The target is an acyltransferase from Gammaproteobacteria.

Target sequence: MDRKVVPYTSQYKDACLNIFKSNIGKYFADNELKKFEEFLGSQVYSTKYFVVLSDSKVIGCGGYYFRDGEIRLVDGMIEKTNHKTGAGLLLLEHRLNAAKSEYPDKSIGITTSQHTEGFFKKYGFETTDVVKNFFGEGIDKVSMVYKP

Starting nanobody, numbered sequentially along the chain: QVQLQESGGGLVQAGGSLRLSCAASGNISSFNTVGWYRQAPGKERELVASISNDGSTNYADSVKGRFTISRDNAKNTVYLQMNSLKPEDTAVYYCAATRYLTFFKDGPEYNPIDYWGQGTQVTVSS

Predicted complex (target, then binder):
């Protein structure tokens, strides 16, 4: 499979919605789909957003933005059947490289849960704060900063 | 920027009640959620109760049936009624208001923007 990361454009909107839908039940609630659709229709253009292509098929999406003096990773997801195939790392590396190129002196942060904290720790992130059950019972808010 | 001010903390005997108030300087209805969190010495902050814009509520298992969160949008204030208090409820209680650029509760990458008060001490003596 030949994979590449390219900028998001509106031609990819429906594919990104399908990626979100493939993650409903395990990672996302059904009532969050409308919020993601609103993001893709407007707010996405105030971010640097990307898609992962595998032989012209969109299998992932995610971006970053700069606000309040730091870079934040935003709305990264991989289509369910492509989890644990390296697509998540490819998207993460692309975003980190692009963000460092654009803002070489700024910190890069992420907010995640205790369930995915291990992935980001493996790739250079350190935990800076935890608020237990912030996103609901059993789902903690884990704030992390990139410190390779 | 939104500023949050907690009040109503203090010392109370076990079995007693307190009512915490969180007054916001901005329009509280513009946030996705407003809630109360607590931090006991040597422990991480944890959710106590939250109320979302549609009025739905979420409670920590340890406070269900004893605590009630409510919102008065006209006063830009969120309340926590704390009944049947126990020594284990002793903590600094924080008000926080959260807005999302996008809303993902159950995903690998969240995007909350949250504002925190300075906290108010609640001490429950045995």
């Amino acid at each position: 499979m030949d994979r590449k990361v390219v900028p998001y454009t509106s031609q990819y909107k429906d594919a990104c919605l399908n990626i979100f839908k493939s993650n409903i039940g395990k990672y996302f609630a059904d009532n969050e789909l409308k919020k993601f659709e609103e993001f893709l229709g407007s707010q996405v253009y105030s971010t640097k957003y990307f898609v992962v292509l595998s032989d012209s098929k969109v299998i992932g999406c995610g971006g970053y933005y700069f606000r309040d003096g730091e870079i934040r990773l935003v709305d990264g997801m991989i289509e369910k059947t492509n989890h644990k195939t390296g697509a998540g790392l490819l998207l993460l590396e692309h975003r980190l490289n692009a963000a460092k190129s654009e803002y070489p002196d700024k910190s890069i942060g992420i907010t995640t849960s205790q369930h995915t904290e291990g992935f980001f720790k493996k790739y250079g992130f350190e935990t800076t704060d935890v608020v237990k059950n912030f996103f609901g019972e059993g789902i903690d808010k884990v704030s992390m900063v990139y410190k390779p | 920027q939104v500023q949050l001010q907690e009040s109503g903390g203090g010392l109370v005997q076990a079995g007693g009640s307190l009512r915490l108030s969180c007054a916001a300087s901005g329009n509280i209805s513009s946030f996705n959620t407003v809630g109360w969190y607590r931090q006991a010495p040597g422990k991480e902050r944890e959710l106590v109760a939250s109320i979302s814009n549609d009025g739905s509520t979420n409670y920590a298992d340890s406070v269900k049936g004893r605590f009630t969160i409510s919102r008065d949008n006209a006063k830009n204030t969120v309340y926590l009624q704390m009944n049947s208090l126990k020594p284990e409820d002793t903590a600094v209680y924080y008000c926080a208001a959260t807005r999302y650029l996008t809303f993902f509760k159950d995903g690998p990458e969240y995007n909350p923007i949250d504002y925190w008060g300075q906290g108010t001490q609640v001490t429950v003596s045995s």

Every structure and binding outcome described here is computed, not measured.

## Mutant 1

What does Lys105→Asp do in the binder's CDR3?

Result: Computed binding drops sharply. Lys105 makes a backbone hydrogen bond to target Glu32, and the mutant has no reliable pose. Repulsion between the new acid and that glutamate may be responsible.

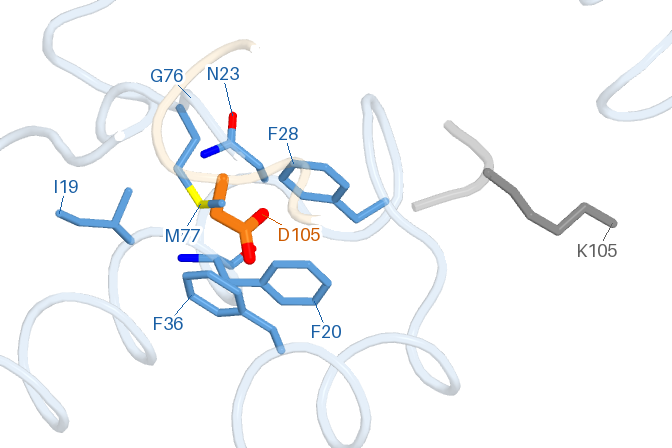
Lys105→Asp overlaid on the earlier pose near target Phe20, Phe28 and Phe36, with the old side chain gray, the new one orange and target residues blue. These views use one predicted model apiece and draw its polar contacts as dashes; the text follows the consensus of the predictions, so the two can differ.

## Mutant 2

How does Gly107→Tyr fare in the same loop?

Result: A weaker binder is expected. Gly107 shares a backbone hydrogen bond with target Tyr27, whereas the mutant cannot be placed confidently. A bulky ring may not suit this close approach.

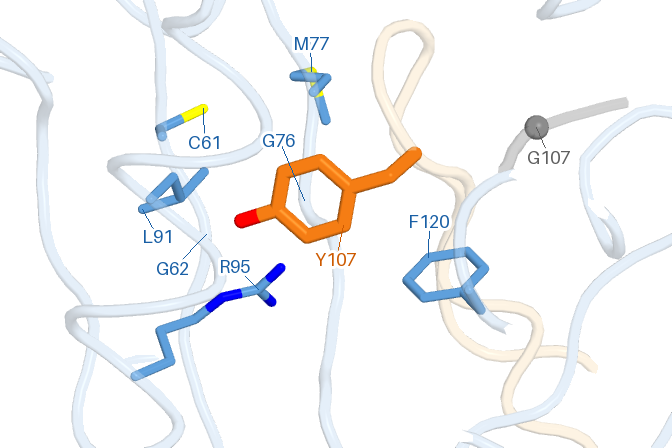
Gly107→Tyr overlaid on the earlier pose near target Met77, Arg95 and Phe120.

## Mutant 3

What follows from Tyr100→Leu + Glu109→Thr, both in CDR3?

Result: The pair is predicted to be very damaging. Tyr100 rests on target Phe135, while Glu109 forms a salt bridge with target Arg95 and hydrogen-bonds to the Gly76 backbone. Threonine lacks that charge and reach, but with no dependable pose, neither mutation can be singled out.

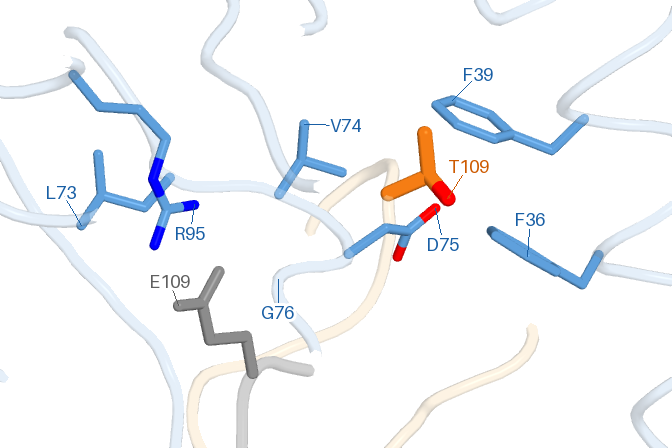
Glu109→Thr overlaid on the earlier pose near target Asp75, Gly76 and Arg95.

## Mutant 4

What is the effect of Leu101→Pro in CDR3?

Result: Computed binding goes down. Leu101 lies against target Tyr65, and the mutant's placement is uncertain. Proline may remove that contact or distort the loop.

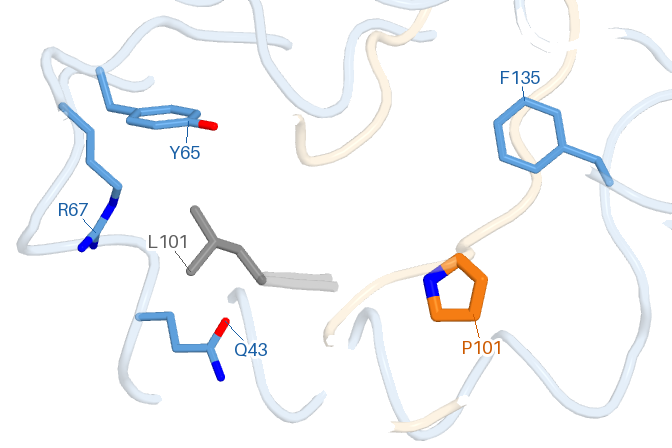
Leu101→Pro overlaid on the earlier pose near target Gln43, Tyr65 and Arg67.

## Mutant 5

How does Phe103→Ile affect CDR3?

Result: The mutant is expected to bind much more weakly and finds no convincing pose. Phe103 leans on the target helix at Glu32 and Lys35. Isoleucine is also hydrophobic, so the ring's size or flatness may matter.

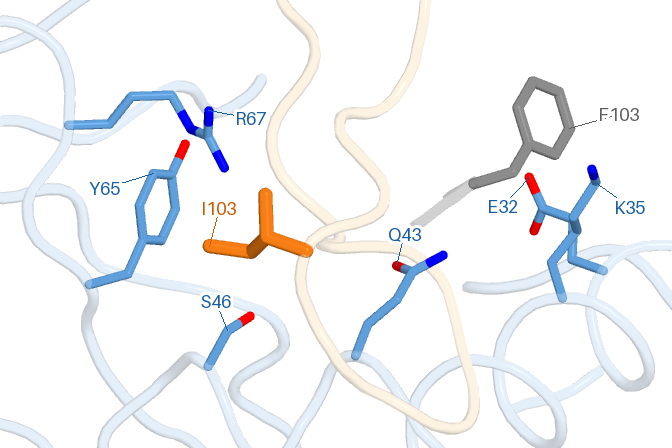
Phe103→Ile overlaid on the earlier pose near target Glu32 and Lys35.

## Mutant 6

What happens with Phe104→Tyr + Tyr110→Met in CDR3?

Result: Computed binding falls. Phe104 nestles among target Phe20, Phe28, Phe36, Asp75 and Met77. Tyr110 pairs its backbone with target Thr111 and touches Thr112, Ser113 and Phe135. The mutant's pose is too uncertain to show which change matters.

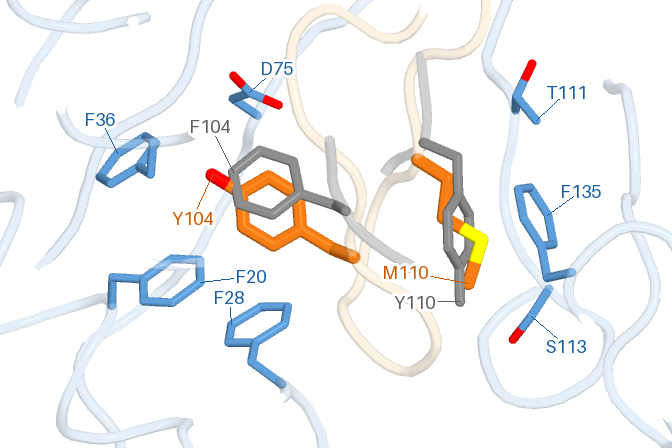
Phe104→Tyr + Tyr110→Met with target Phe20, Phe28, Phe36, Thr111 and Phe135.

## Mutant 7

What does Pro112→Arg do in CDR3?

Result: It is predicted to be highly damaging. Pro112 sits against target Thr111, and no trustworthy pose emerges with arginine. Proline's rigidity may help shape the loop.

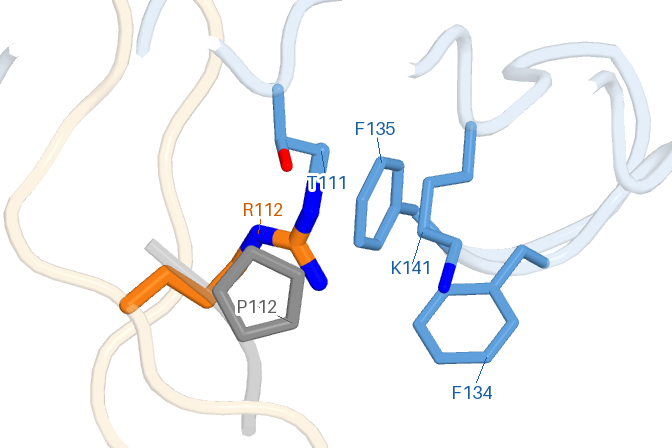
Pro112→Arg near target Thr111, Phe135 and Lys141.

## Mutant 8

How does Asn32→Asp + Phe104→Tyr, spanning CDR1 and CDR3, compare?

Result: A stronger binder is expected, and this becomes the best design so far. Asn32 only grazes target Lys35, whereas Asp32 forms a salt bridge with it. Tyr104 keeps no consistent contact in place of phenylalanine's aromatic packing. Binder Asn111 switches its hydrogen bond from target Tyr65 to Asp75, and binder Pro112 reaches target Phe135. The salt bridge may help, but this pair does not separate the two mutations.

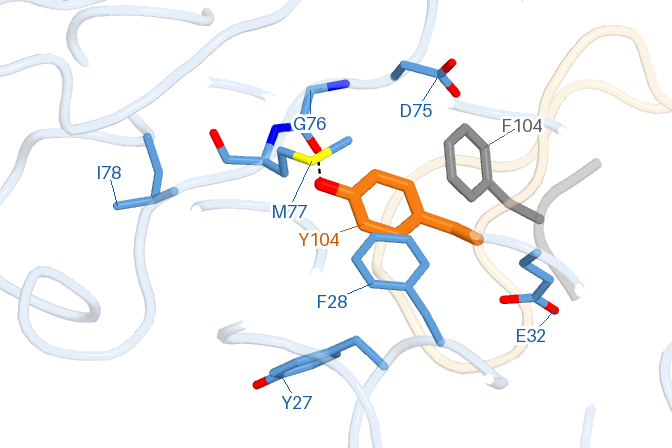
Phe104→Tyr near target Tyr27, Phe28, Glu32 and Asp75.

## Mutant 9

On this new background, what comes of Tyr100→Ala + Tyr110→Asn?

Result: Computed binding plunges, with no credible pose. Both tyrosines touch target Phe135, and the Tyr100 backbone here hydrogen-bonds to target Lys35. Removing both rings plausibly leaves Phe135 poorly covered.

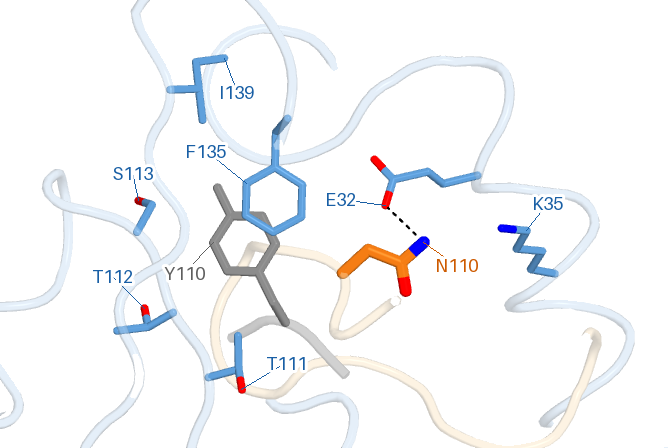
Tyr110→Asn near target Thr111, Ser113 and Phe135.

## Mutant 10

What does Glu109→Val do by itself?

Result: It is predicted to be severely damaging. Glutamate's salt bridge to target Arg95 and hydrogen bond to Gly76 vanish, and valine finds no lasting contact. The binder shifts, and its Thr102 loses target Phe39 and Asp75. Together with the earlier threonine mutant, this suggests that Glu109 is an anchor.

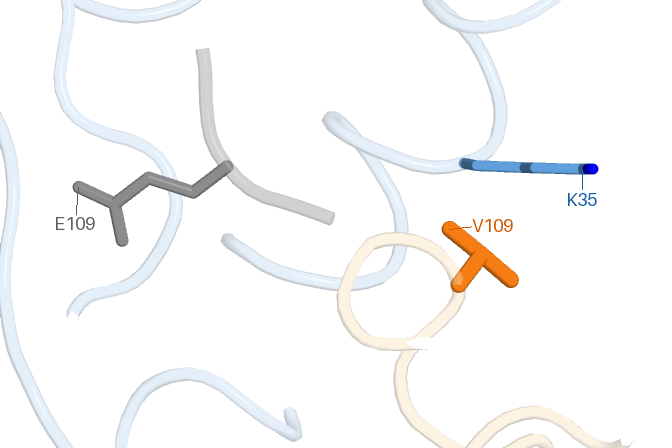
Glu109→Val near target Lys35, with the old binder overlaid on the new pose.

## Mutant 11

Where does Leu101→Tyr + Tyr110→Ile lead?

Result: Computed binding goes down. Tyr101 keeps target Tyr65 and adds Arg67, and framework Arg45 gains a salt bridge to target Asp129. Ile110 preserves the backbone pairing with target Thr111 but loses Ser113. Poorer coverage there may outweigh the gains, though neither mutation is isolated.

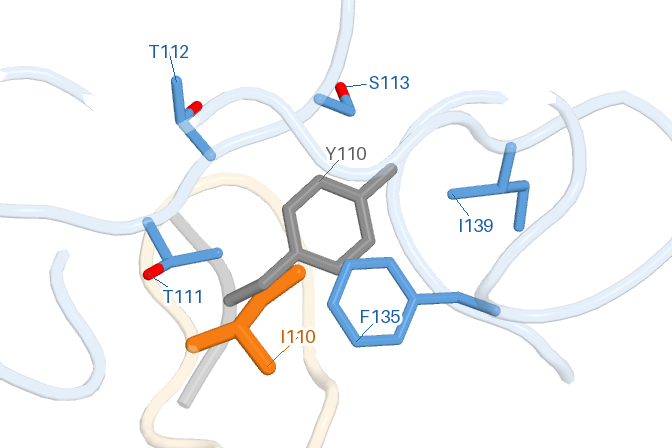
Tyr110→Ile near target Thr111, Ser113 and Phe135.

## Mutant 12

What is the effect of Asp106→Leu in CDR3?

Result: Computed binding rises greatly, making this the best design so far. Asp106 merely brushes target Ile139, while leucine settles against target Tyr27. Binder Tyr104 now touches target Phe36 and hydrogen-bonds to Asp75, and binder Glu109 adds a hydrogen bond to the Asp75 backbone. A nonpolar side chain on Tyr27 seems to seat the loop better, even though binder Asp32 loses its salt bridge.

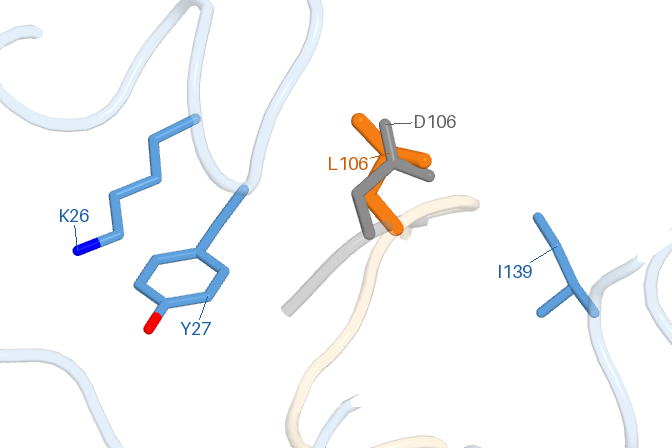
Asp106→Leu near target Lys26, Tyr27 and Ile139.

## Mutant 13

With Leu106 carried forward, how does Tyr100→Glu + Phe103→Gln fare?

Result: A far weaker binder is expected. Both original rings now lie against target Phe135. Glu100 hardly reaches it, and Gln103 only skims target Glu32 and Lys35. Polar replacements probably suit this aromatic surface poorly.

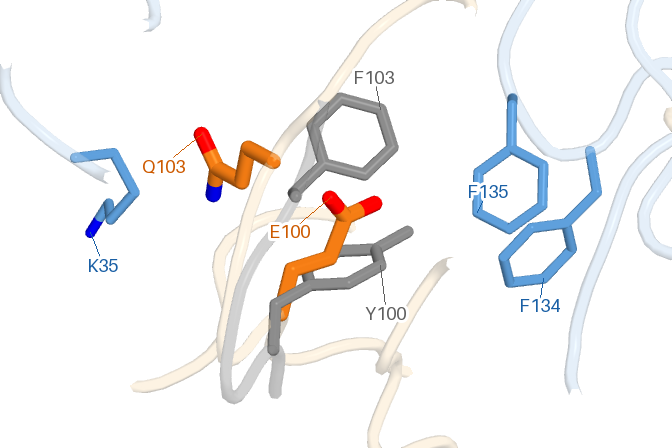
Tyr100→Glu + Phe103→Gln near target Lys35, Phe134 and Phe135.

## Mutant 14

What follows from Lys105→Tyr + Pro112→Glu?

Result: The pair is predicted to be very damaging. Tyr105 loses lysine's backbone hydrogen bond to target Glu32 and its contact with Ile139. Glu112 adds a hydrogen bond to target Thr111 and a salt bridge to Lys141, but binder residues 101, 103 and 104 each give up packing. The new polar bonds apparently cannot offset a disturbed loop.

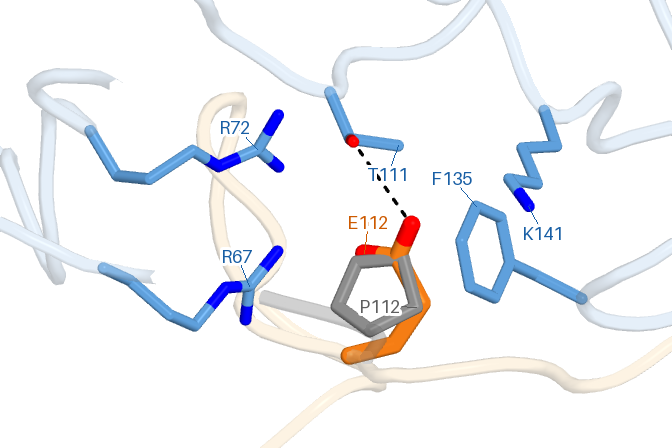
Pro112→Glu near target Arg67, Thr111 and Lys141.

## Mutant 15

What happens with Gly107→Arg + Asn111→Arg?

Result: Computed binding falls steeply. Gly107 lightly touches target Tyr27 and Phe28, while Arg107 just grazes Thr116. Arg111 abandons asparagine's contacts with target Tyr65 and Val74, pairing with Glu70 but approaching the positive Arg72. Binder residues 102 to 104 also lose packing, suggesting that one or both arginines displace the loop.

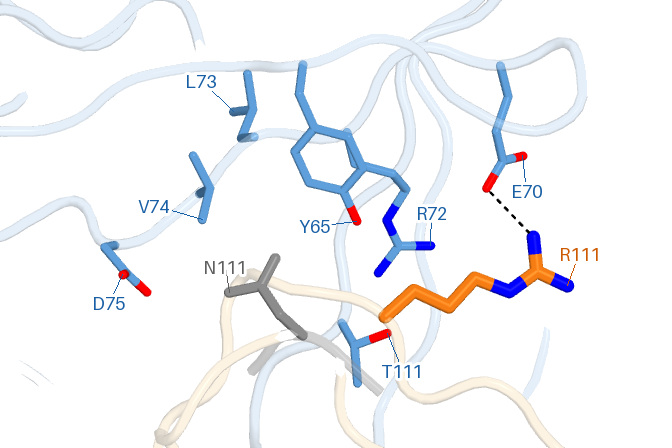
Asn111→Arg near target Tyr65, Glu70, Arg72 and Val74.

## Mutant 16

What does Tyr104→Phe, restoring the starting residue, do now?

Result: Computed binding goes down. Phenylalanine touches the same target residues but cannot hydrogen-bond to Asp75, and binder Asn111 loses its hydrogen bond to target Tyr65. With Leu106 present, the tyrosine hydroxyl appears useful.

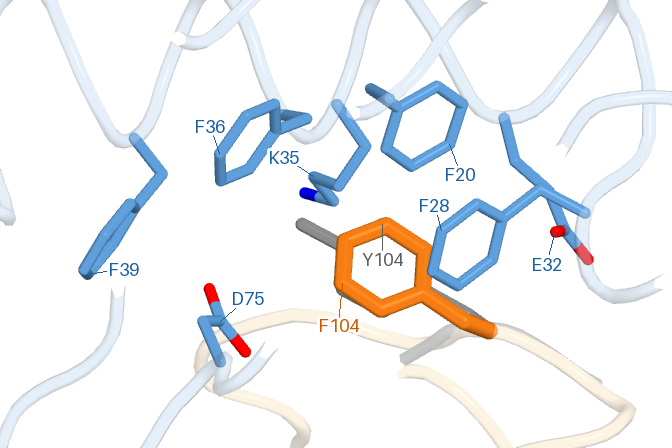
Tyr104→Phe among target Phe20, Phe28, Phe36 and Asp75.

## Mutant 17

How does Tyr104→Trp compare?

Result: The mutant is expected to bind more weakly. Tryptophan keeps tyrosine's packing and a hydrogen bond to target Asp75, and also reaches Lys35. The contacts do not explain the decline.

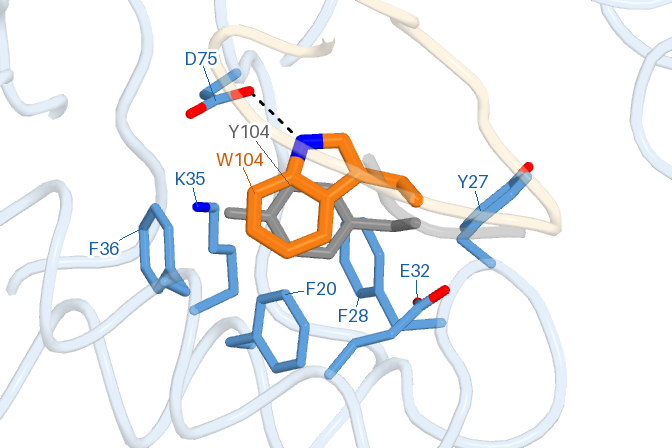
Tyr104→Trp among target Phe20, Phe28, Lys35, Phe36 and Asp75.

## Mutant 18

What comes of Leu106→Gln?

Result: It is predicted to be damaging. Glutamine still touches target Tyr27, but binder Lys105 loses target Ile139, Glu109 loses its bond to the Asp75 backbone, and Tyr110 loses Ser113. Since leucine outperforms both aspartate and glutamine, its nonpolar character probably matters.

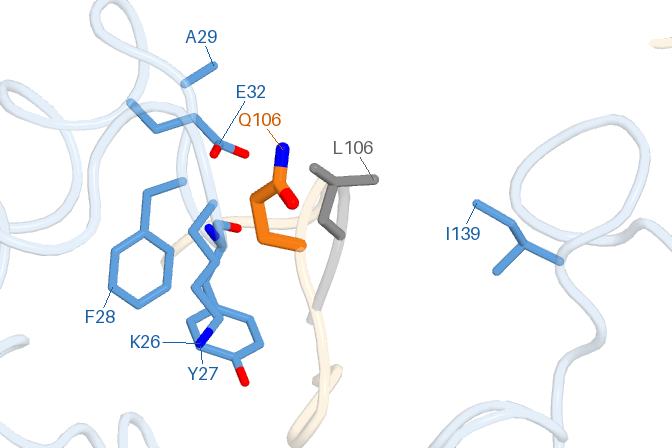
Leu106→Gln near target Tyr27, Phe28 and Ile139.

## What the predictions favor

The best design overall is mutant 12, carrying Asn32→Asp + Phe104→Tyr + Asp106→Leu. Its modelled interface is confident, and it is expected to bind much more strongly than the starting nanobody.

Final sequence: QVQLQESGGGLVQAGGSLRLSCAASGNISSFDTVGWYRQAPGKERELVASISNDGSTNYADSVKGRFTISRDNAKNTVYLQMNSLKPEDTAVYYCAATRYLTFYKLGPEYNPIDYWGQGTQVTVSS

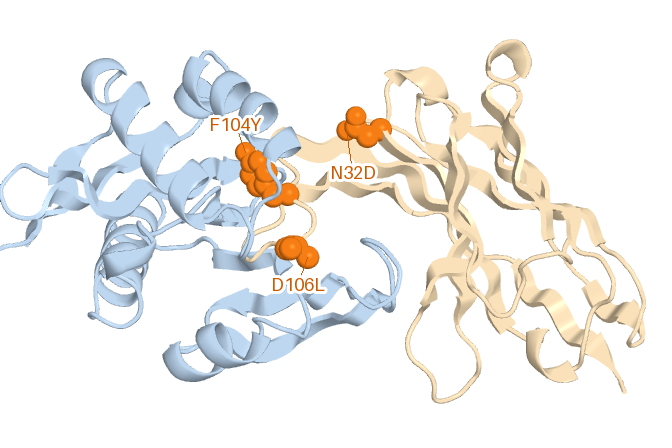
The whole final complex, with the target pale blue, the binder pale orange and side chains that differ from the start as orange spheres.

CDR3 carries most of the interface. The predictions favor nonpolar leucine at binder position 106 against target Tyr27, and glutamate at 109 facing target Arg95. At 104 they favor tyrosine, which sits among target Phe20, Phe28 and Phe36 and hydrogen-bonds to Asp75. Binder rings at 100, 103 and 110 surround target Phe135, although the evidence for 100 and 110 comes only from paired mutations.

Binder Leu101, Lys105, Gly107, Asn111 and Pro112 also appear worth keeping. Framework Tyr37, Arg45, Leu47 and Trp116 meet the target from Val131 to Phe134 but are untested. Binder Asp32 has no final contact, so its value is uncertain.

The predictions argue against polar residues at 106, short uncharged ones at 109, an acid at 105, bulk at 107, and removing the rings around target Phe135. Mutants that gain a salt bridge while losing CDR3 packing on Phe135 and Phe28 are expected to bind much more weakly.